The starting design was a nanobody modelled against a BFD-like [2Fe-2S]-binding domain-containing protein from Bacillota, with all three CDRs gathered around a helix near the start of the target chain and the loops beside it. The changes in binding described here, like the structures, were computed and not measured.

Target: MALEMEKYLKVRKAQVQGARTVDELKKISDIVIENEEELKEVETLIKNACKCKNVSIETIVEAVKNGADTVEKVGEVTKAGTGCGRCKGIISNIIENKR

Starting nanobody: QVQLQESGGGLVQAGGSLRLSCTTSGRTDSIEVLSWFRQAPGEEREFVGAIIWDDGITYYADSVKGRFTISRDNAKNTFYLQMNSLKTEDTAVYYCAAYGWDTTGSAEEPDYWGQGTQVTVSS

Predicted structure:
Amino acid sequence: MALEMEKYLKVRKAQVQGARTVDELKKISDIVIENEEELKEVETLIKNACKCKNVSIETIVEAVKNGADTVEKVGEVTKAGTGCGRCKGIISNIIENKR
Amino acid sequence: QVQLQESGGGLVQAGGSLRLSCTTSGRTDSIEVLSWFRQAPGEEREFVGAIIWDDGITYYADSVKGRFTISRDNAKNTFYLQMNSLKTEDTAVYYCAAYGWDTTGSAEEPDYWGQGTQVTVSS
């Protein structure tokens, strides 16, 4: 069962603001997680950065720690943000926070 | 920053079909979800359906499930609402709307709206 659209959007907006775990998500979002199935969907989504290029947040964090200090450089190393461009906000947040 | 332009509205007889288009321009790489809403005279605007850009997962209001289909053409920055088996109750102004990932606002309201296109279903 797919996550409700409103909840999907809450997770994505929180990721741009720096949330990386469900606990962090709950601190900055009014999301209500109603059952175990939703929790599993949210846990999966919170770790994803770029689906169109299949790039996780962890992969981007590693690139940033190894010296990729711009969205362009992250894209060159990981391909994140080079397709549809929708994950650029998450990439920028990772560059700023190194996490 | 994002511009949305609807087209394809018009007059159609009940039981008929109509396809609406929404062309996106501007900072389209900031769009996370594209959605359709409609508003009949004297009523509140209601959600019709949406598509998540990245994975193509679609959502529909119960009143249109099985009759309406949302699709996209990645090459043309265009989204469609295919409306089949139209009823007089579907008469409304239809709006294309978008949720952006680069905003910090509430997820409950779209960030960008088109101007609307009239759909009239006659009996």
């Amino acid at each position: 069962m797919a996550l409700e659209m409103e909840k999907y959007l809450k997770v994505r907006k929180a990721q741009v603001q720096g949330a990386r775990t469900v606990d962090e998500l709950k601190k900055i979002s009014d999301i209500v997680i109603e059952n175990e199935e939703e929790l599993k969907e949210v846990e999966t989504l919170i770790k994803n950065a770029c689906k169109c290029k299949n790039v996780s947040i962890e992969t981007i964090v590693e690139a940033v720690k190894n010296g990729a200090d711009t969205v362009e450089k992250v894209g060159e190393v990981t391909k994140a943000g080079t397709g549809c461009g929708r994950c650029k906000g998450i990439i920028s947040n990772i560059i700023e926070n190194k996490r | 920053q994002v511009q949305l332009q609807e087209s394809g509205g018009g007059l159609v007889q009940a039981g008929g079909s109509l396809r609406l288009s929404c062309t996106t321009s501007g900072r389209t790489d900031s769009i996370e979800v594209l959605s359709w809403f409609r508003q009949a005279p004297g009523e509140e605007r209601e959600f019709v359906g949406a598509i998540i850009w990245d994975d193509g997962i679609t959502y529909y209001a119960d009143s249109v499930k099985g009759r309406f289909t949302i699709s996209r053409d990645n090459a043309k920055n265009t989204f469609y609402l295919q409306m089949n088996s139209l009823k007089t109750e579907d008469t409304a102004v239809y709006y294309c709307a978008a949720y952006g990932w680069d905003t910090t606002g509430s997820a409950e309201e779209p960030d960008y709206w088109g101007q609307g296109t009239q759909v009239t279903v006659s009996s």

Numbering runs sequentially along each chain, without an antibody scheme. The target's helix offered a hydrophobic patch of M5, Y8 and L9, covered by the binder's V33, F47, I52, Y59 and Y99. Around it, the binder's D29, E32, D55 and D111 formed salt bridges with the target's K88, R12, K51 and K13, respectively. In CDR3, W101 reached from target V16 to the loop carrying R86, while A107 and E108 lay near the helix.

The first candidate changed A to Y at position 50 and D to N at position 54, both in CDR2, and predicted affinity was lower. A50 had only grazed target M5, and D54 had sat loosely near the target's R12, K51, C84 and R86. The variant could not be placed reliably. Crowding by tyrosine and loss of an acid among basic residues were both plausible causes.

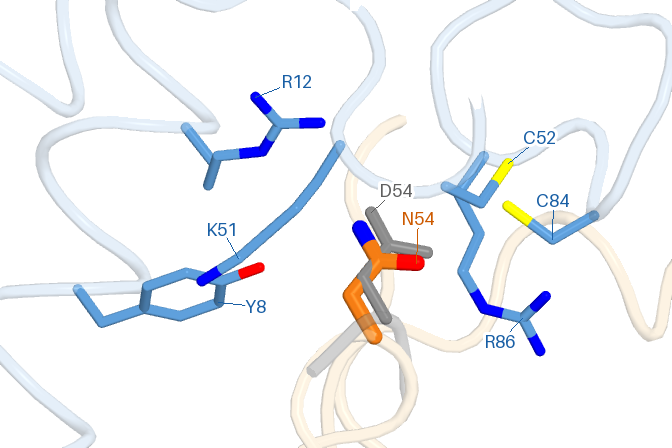
D to N at position 54 near target R12, K51 and R86, with the old side chain gray, the new one orange and target residues blue. Throughout, dashed lines are the polar contacts of just the one model drawn; the text follows the consensus of the predictions, so the two can differ.

Changing I to F at position 52 and A to I at position 107 was predicted to be damaging. I52 in CDR2 had rested against target Y8, and A107 against target L9 and K10. Both edits added bulk facing the helix, but without a dependable model of the complex, neither could be singled out.

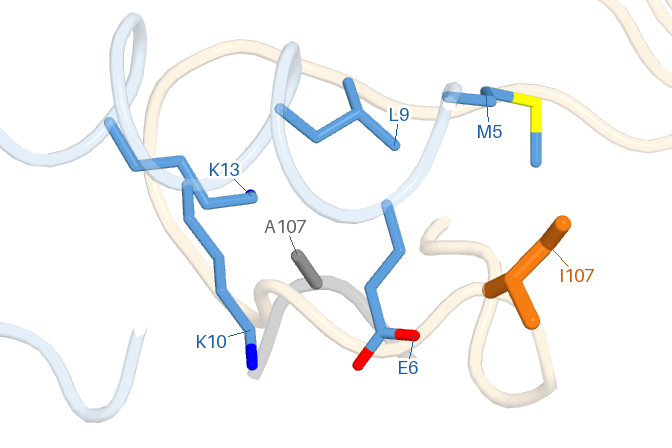
A to I at position 107, overlaid on the earlier pose beside target L9 and K10.

With T to S at position 103 and A to Y at position 107, both in CDR3, predicted affinity fell. T103 had hydrogen-bonded to target K13, and serine retains a hydroxyl, so the ring introduced beside target L9 and K10 was the larger chemical change. No trustworthy pose emerged to show which mattered.

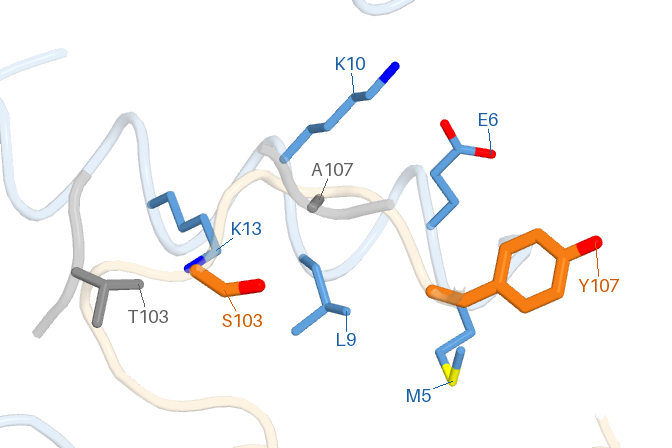
T to S at position 103 and A to Y at position 107, overlaid on the earlier pose near target L9, K10 and K13.

A single CDR1 edit, V to F at position 33, lowered predicted affinity. Valine had nestled among the target's M5, Y8 and L9, and the variant found no convincing fit. Since phenylalanine is also hydrophobic, the likely problem was its size.

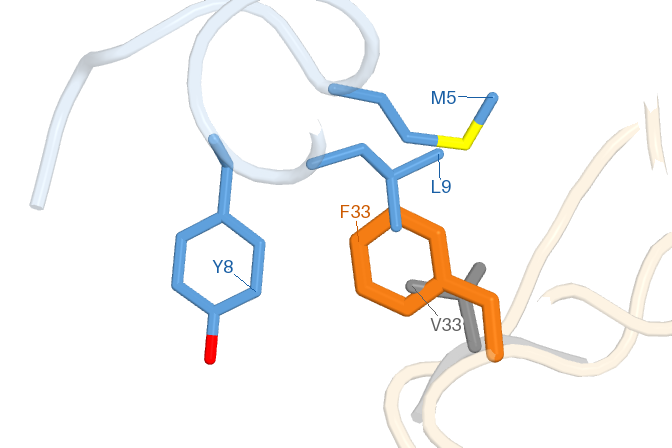
V to F at position 33 among target M5, Y8 and L9.

The pairing of W to Y at position 53 with G to N at position 105 was predicted to be tolerated. In CDR2, tryptophan had lain against target R86, whereas tyrosine merely brushed target C84. Position 105 in CDR3 stayed at the fringe of target K13. The large indole seemed dispensable, but with no gain the edits were left behind.

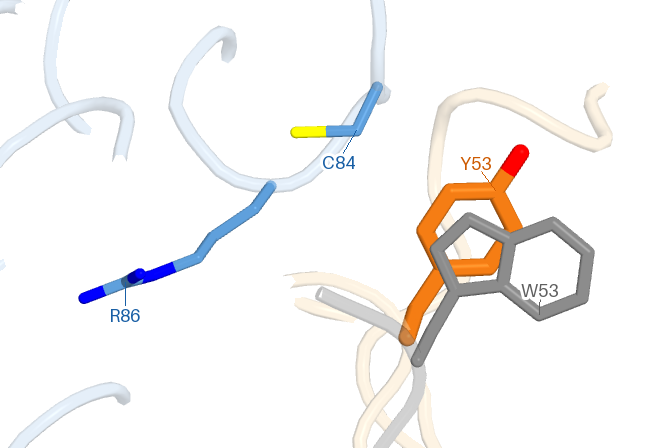
W to Y at position 53 beside target C84 and R86.

Changing Y to L at position 59 was predicted to be damaging. This CDR2 tyrosine had done two jobs, lying against target E4 and M5 and hydrogen-bonding to the backbone of target L3. Leucine has neither the flat ring nor the hydroxyl, which may be why the variant had no well-defined placement.

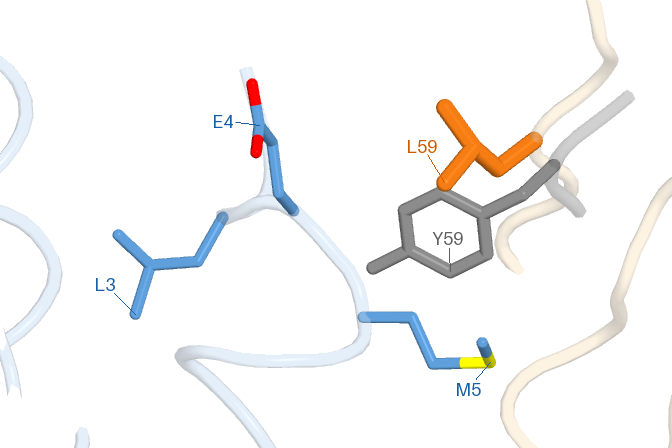
Y to L at position 59 beside target L3, E4 and M5.

The next candidate carried T to D at position 103 and T to S at position 104, and predicted affinity was about unchanged. The hydrogen bond from 103 to target K13 dwindled to a marginal contact, despite the complementary charge, and 104 lost its contact with target Q17. Neither threonine appeared essential.

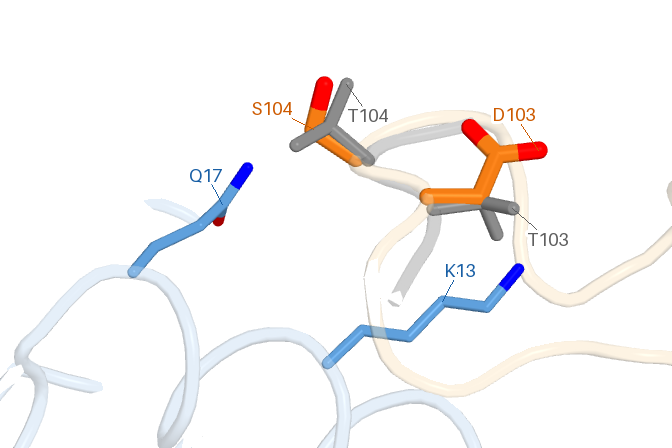
T to D at position 103 and T to S at position 104, with target K13 and Q17.

Together, A to L at position 107 and E to Y at position 108 were predicted to be tolerated. Leucine met target M5 instead of L9 and K10, while the binder's F47 and Y99 lost their contacts with that methionine. Tyrosine removed an acid from beside target E6 and D30 but found no lasting partner. Gains and losses may have cancelled, and bulk at 107 was evidently not prohibitive in itself.

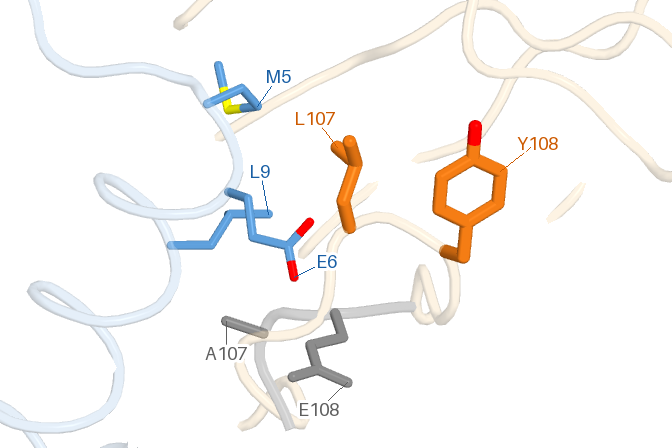
A to L at position 107 and E to Y at position 108 near target M5, E6 and L9, with the old binder overlaid on the new pose.

Predicted affinity held roughly level with D to S at position 29 and W to L at position 53. Serine in CDR1 stayed against target G85 but gave up the salt bridge to target K88, and leucine took over the contact with target R86. That salt bridge probably contributed little.

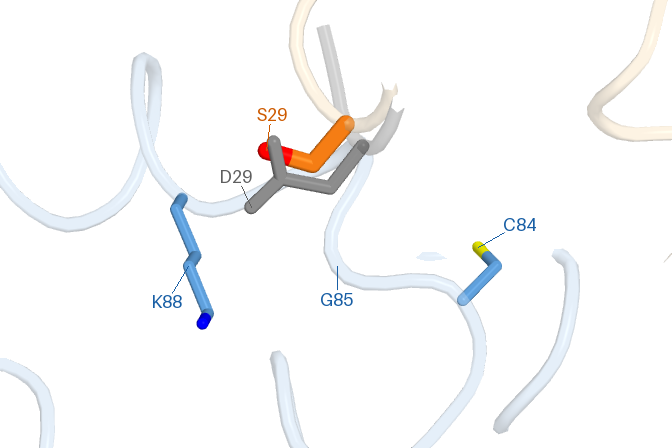
D to S at position 29 beside target C84, G85 and K88.

Changing Y to I at position 99 and E to R at position 108 was predicted to be neutral. Isoleucine in CDR3 kept hold of target L9 but not M5. Arginine ended the like-charge pairing with target E6 and D30 without forming a stable contact, and elsewhere the bridge from binder D55 to target K51 disappeared. Neither edit was kept.

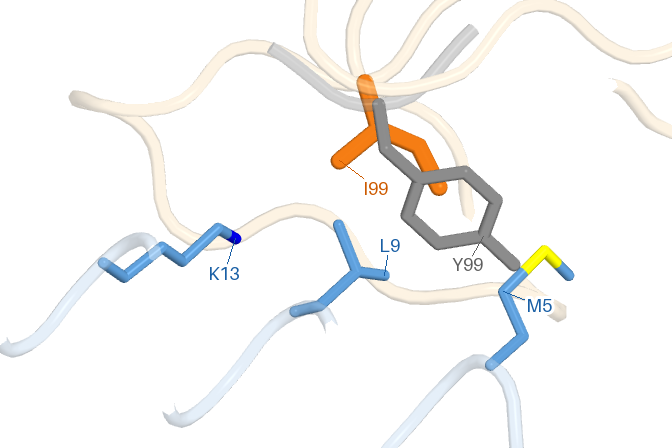
Y to I at position 99 near target M5, L9 and K13.

With Y to I at position 59 and Y to F at position 99, predicted affinity was lower, so the starting nanobody remained the best design so far. Both tyrosines had covered target M5, and the variant's position was uncertain. The earlier leucine result pointed toward position 59, although a cost at 99 could not be excluded.

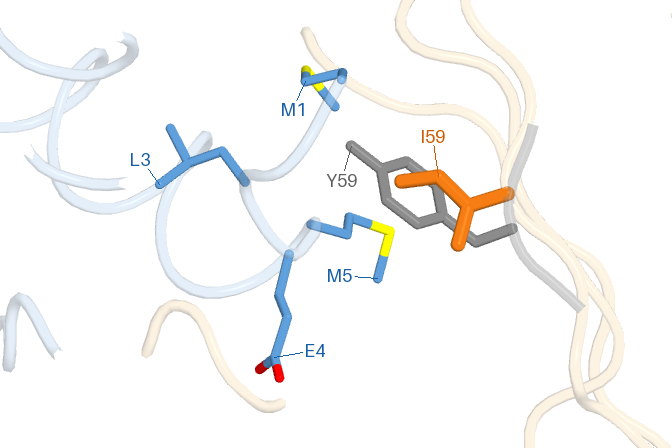
Y to I at position 59 beside target L3, E4 and M5.

A single edit, W to I at position 101, raised predicted affinity and gave a new best design so far. Tryptophan had touched the target's V16, R86, K88 and G89 and hydrogen-bonded to the R86 backbone. Isoleucine instead settled on the target helix against R12, K13 and V16, and the backbone of binder G105 gained a hydrogen bond to K13. Arginine and lysine have long aliphatic stems, and a compact hydrophobe plausibly fitted them well enough to outweigh the losses, which included the salt bridge from binder D111 to target K13.

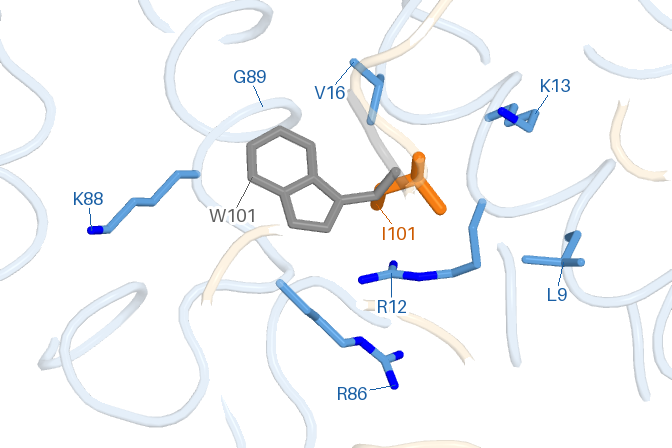
W to I at position 101, with target R12, K13, V16, R86, K88 and G89.

On that background, A to E at position 107 with E to R at position 108 was predicted to be advantageous, and both were carried forward. E107 lay along target L9, K10 and K13 and formed a salt bridge with K10. R108 bridged to target E6 and D30, replacing an acid that had faced E6. Matching the local charges probably helped, even though E107 was near target D30 and R108 near target K10. The credit belonged to the pair, as R108 had brought no net gain in an earlier combination.

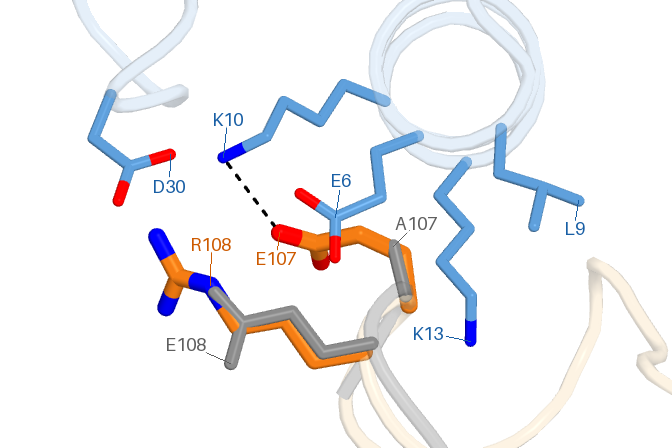
A to E at position 107 and E to R at position 108, with target E6, L9, K10, K13 and D30.

Next came I to D at position 52 and Y to I at position 99, and predicted affinity was far lower. The original residues had covered the target's Y8, M5 and L9, and the variant could not be positioned with confidence. Because I99 had been tolerated before, suspicion fell on the aspartate, which would put a charge where a hydrophobe had met the Y8 ring.

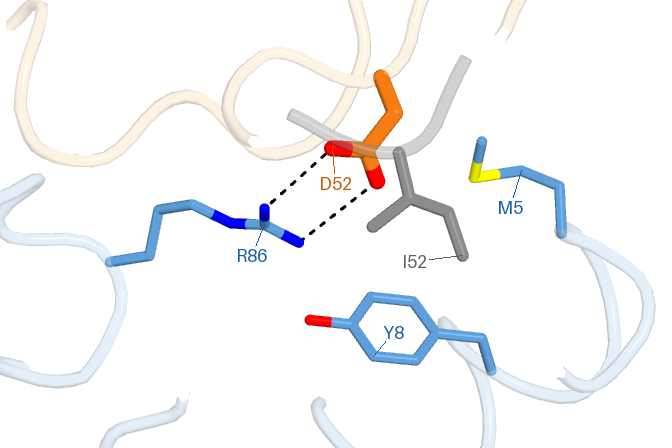
I to D at position 52 near target M5, Y8 and R86.

Changing E to D at position 107 was predicted to be damaging. Aspartate kept the salt bridge to target K10 and added one to K13, but no longer lay against target L9 or K13. Binder T103 also lost its hydrogen bond to K13, and binder D54 its bridge to target R86. With charge conserved, glutamate's extra methylene seemed to matter for reach and packing.

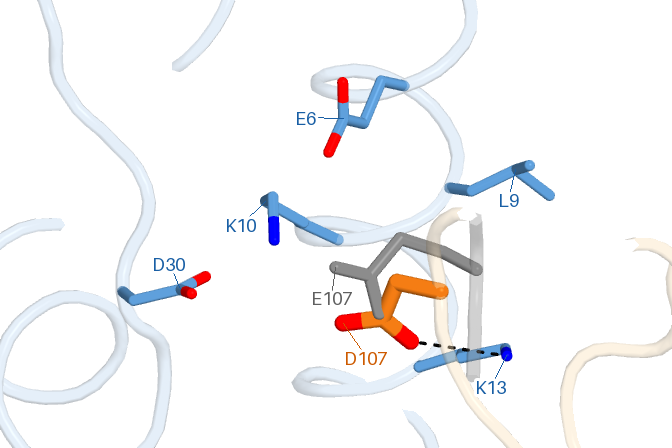
E to D at position 107 beside target L9, K10 and K13.

The combination of I to F at position 101 and E to S at position 107 gave much lower predicted affinity. Phenylalanine touched target V16 and R86, leaving R12 and K13, while serine retained only target L9 and lost the bridge to K10. Both edits appeared to loosen the hold of CDR3 on the helix, in unknown proportions.

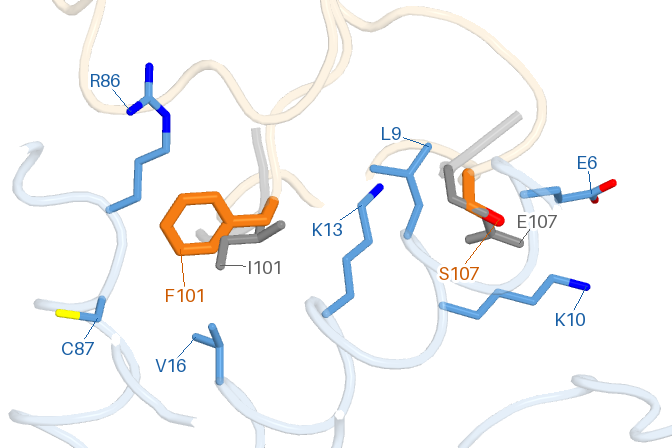
I to F at position 101 and E to S at position 107, with target L9, K10, K13, V16 and R86.

With I to T at position 57 and G to Y at position 100, predicted affinity was higher, and this became the best design so far. The local contacts did not explain it: threonine in CDR2 made less contact with target A2, and tyrosine in CDR3 only skimmed target K13, as glycine had. Farther away, binder D29 traded its bridge to target K88 for contact with C84 and backbone hydrogen bonds to G85 and R86. A reseating of CDR1 may have helped, though it could not be traced to either edit.

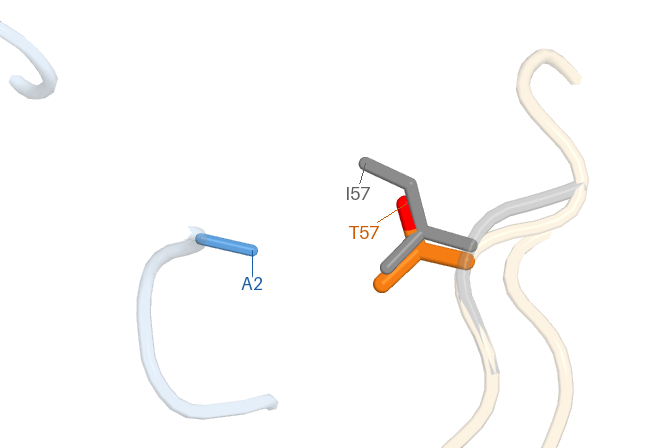
I to T at position 57 beside target A2.

Changing Y to G at position 99 and I to F at position 101 was predicted to be severely damaging, and no reliable complex emerged. Glycine removed the side chain that had covered target M5 and L9 and may have loosened CDR3. Phenylalanine again replaced the isoleucine seated on target R12, K13 and V16. Either could have contributed.

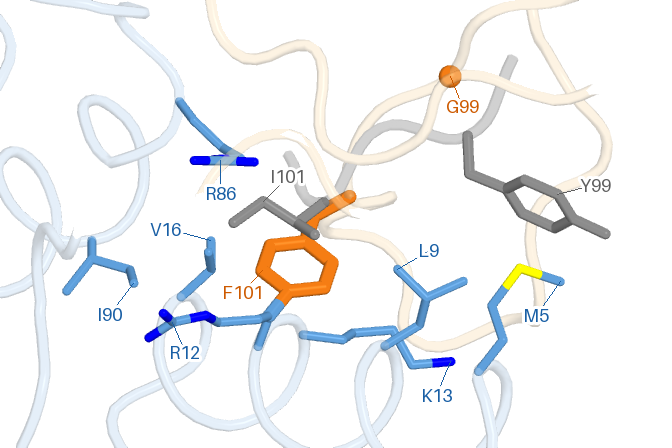
Y to G at position 99 and I to F at position 101, with target M5, L9, R12, K13 and V16.

For I to V at position 31 with I to P at position 52, predicted affinity dropped steeply. Position 31 in CDR1 lost its backbone hydrogen bond to target R86, proline scarcely reached target Y8, and binder D54 lost its bridge to R86. Proline might also have distorted CDR2, but the two edits were not tested apart.

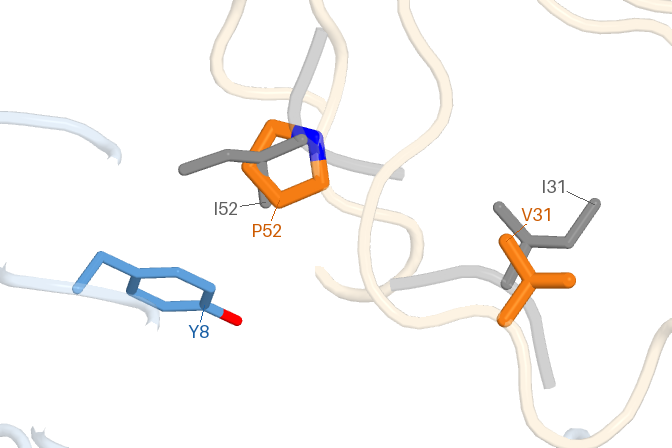
I to V at position 31 and I to P at position 52, with target Y8.

The best design overall carried T57, Y100, I101, E107 and R108. Its predicted affinity was far higher than that of the starting nanobody, and its interface was modelled with confidence.

Final nanobody: QVQLQESGGGLVQAGGSLRLSCTTSGRTDSIEVLSWFRQAPGEEREFVGAIIWDDGTTYYADSVKGRFTISRDNAKNTFYLQMNSLKTEDTAVYYCAAYYIDTTGSEREPDYWGQGTQVTVSS

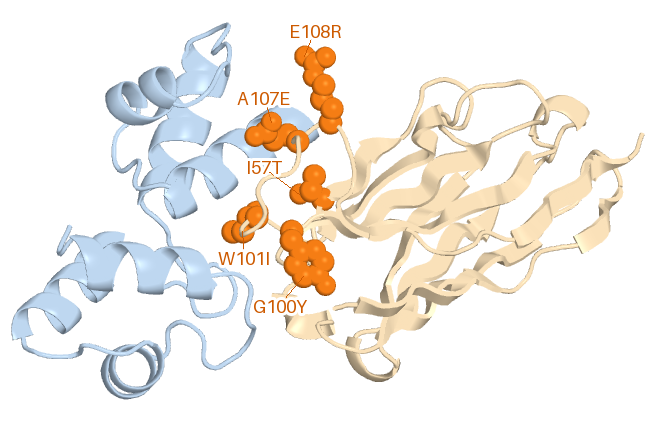
The final complex, with the target pale blue, the binder pale orange and side chains that differ from the start as orange spheres.

The predictions favored a binder that covered the target's M5, Y8 and L9 with closely fitting side chains: a small hydrophobe at 33, isoleucine at 52, a hydrogen-bonding tyrosine at 59 and a substantial hydrophobic residue at 99. Along the same helix, they preferred isoleucine at 101 against target R12, K13 and V16, and glutamate at 107 paired with arginine at 108 opposite target K10 and E6. The binder's E32, D54 and D55 met the target's basic R12, R86 and K51, while the CDR1 backbone held the loop at target G85 and R86. Binder positions 53 and 103 to 105 accepted some variation.

The predictions disfavored phenylalanine at 33, aliphatic replacements at 59 and a shorter acid at 107. On the weaker evidence of paired edits, they also argued against replacing I52, stripping the side chain from 99 or putting phenylalanine at 101.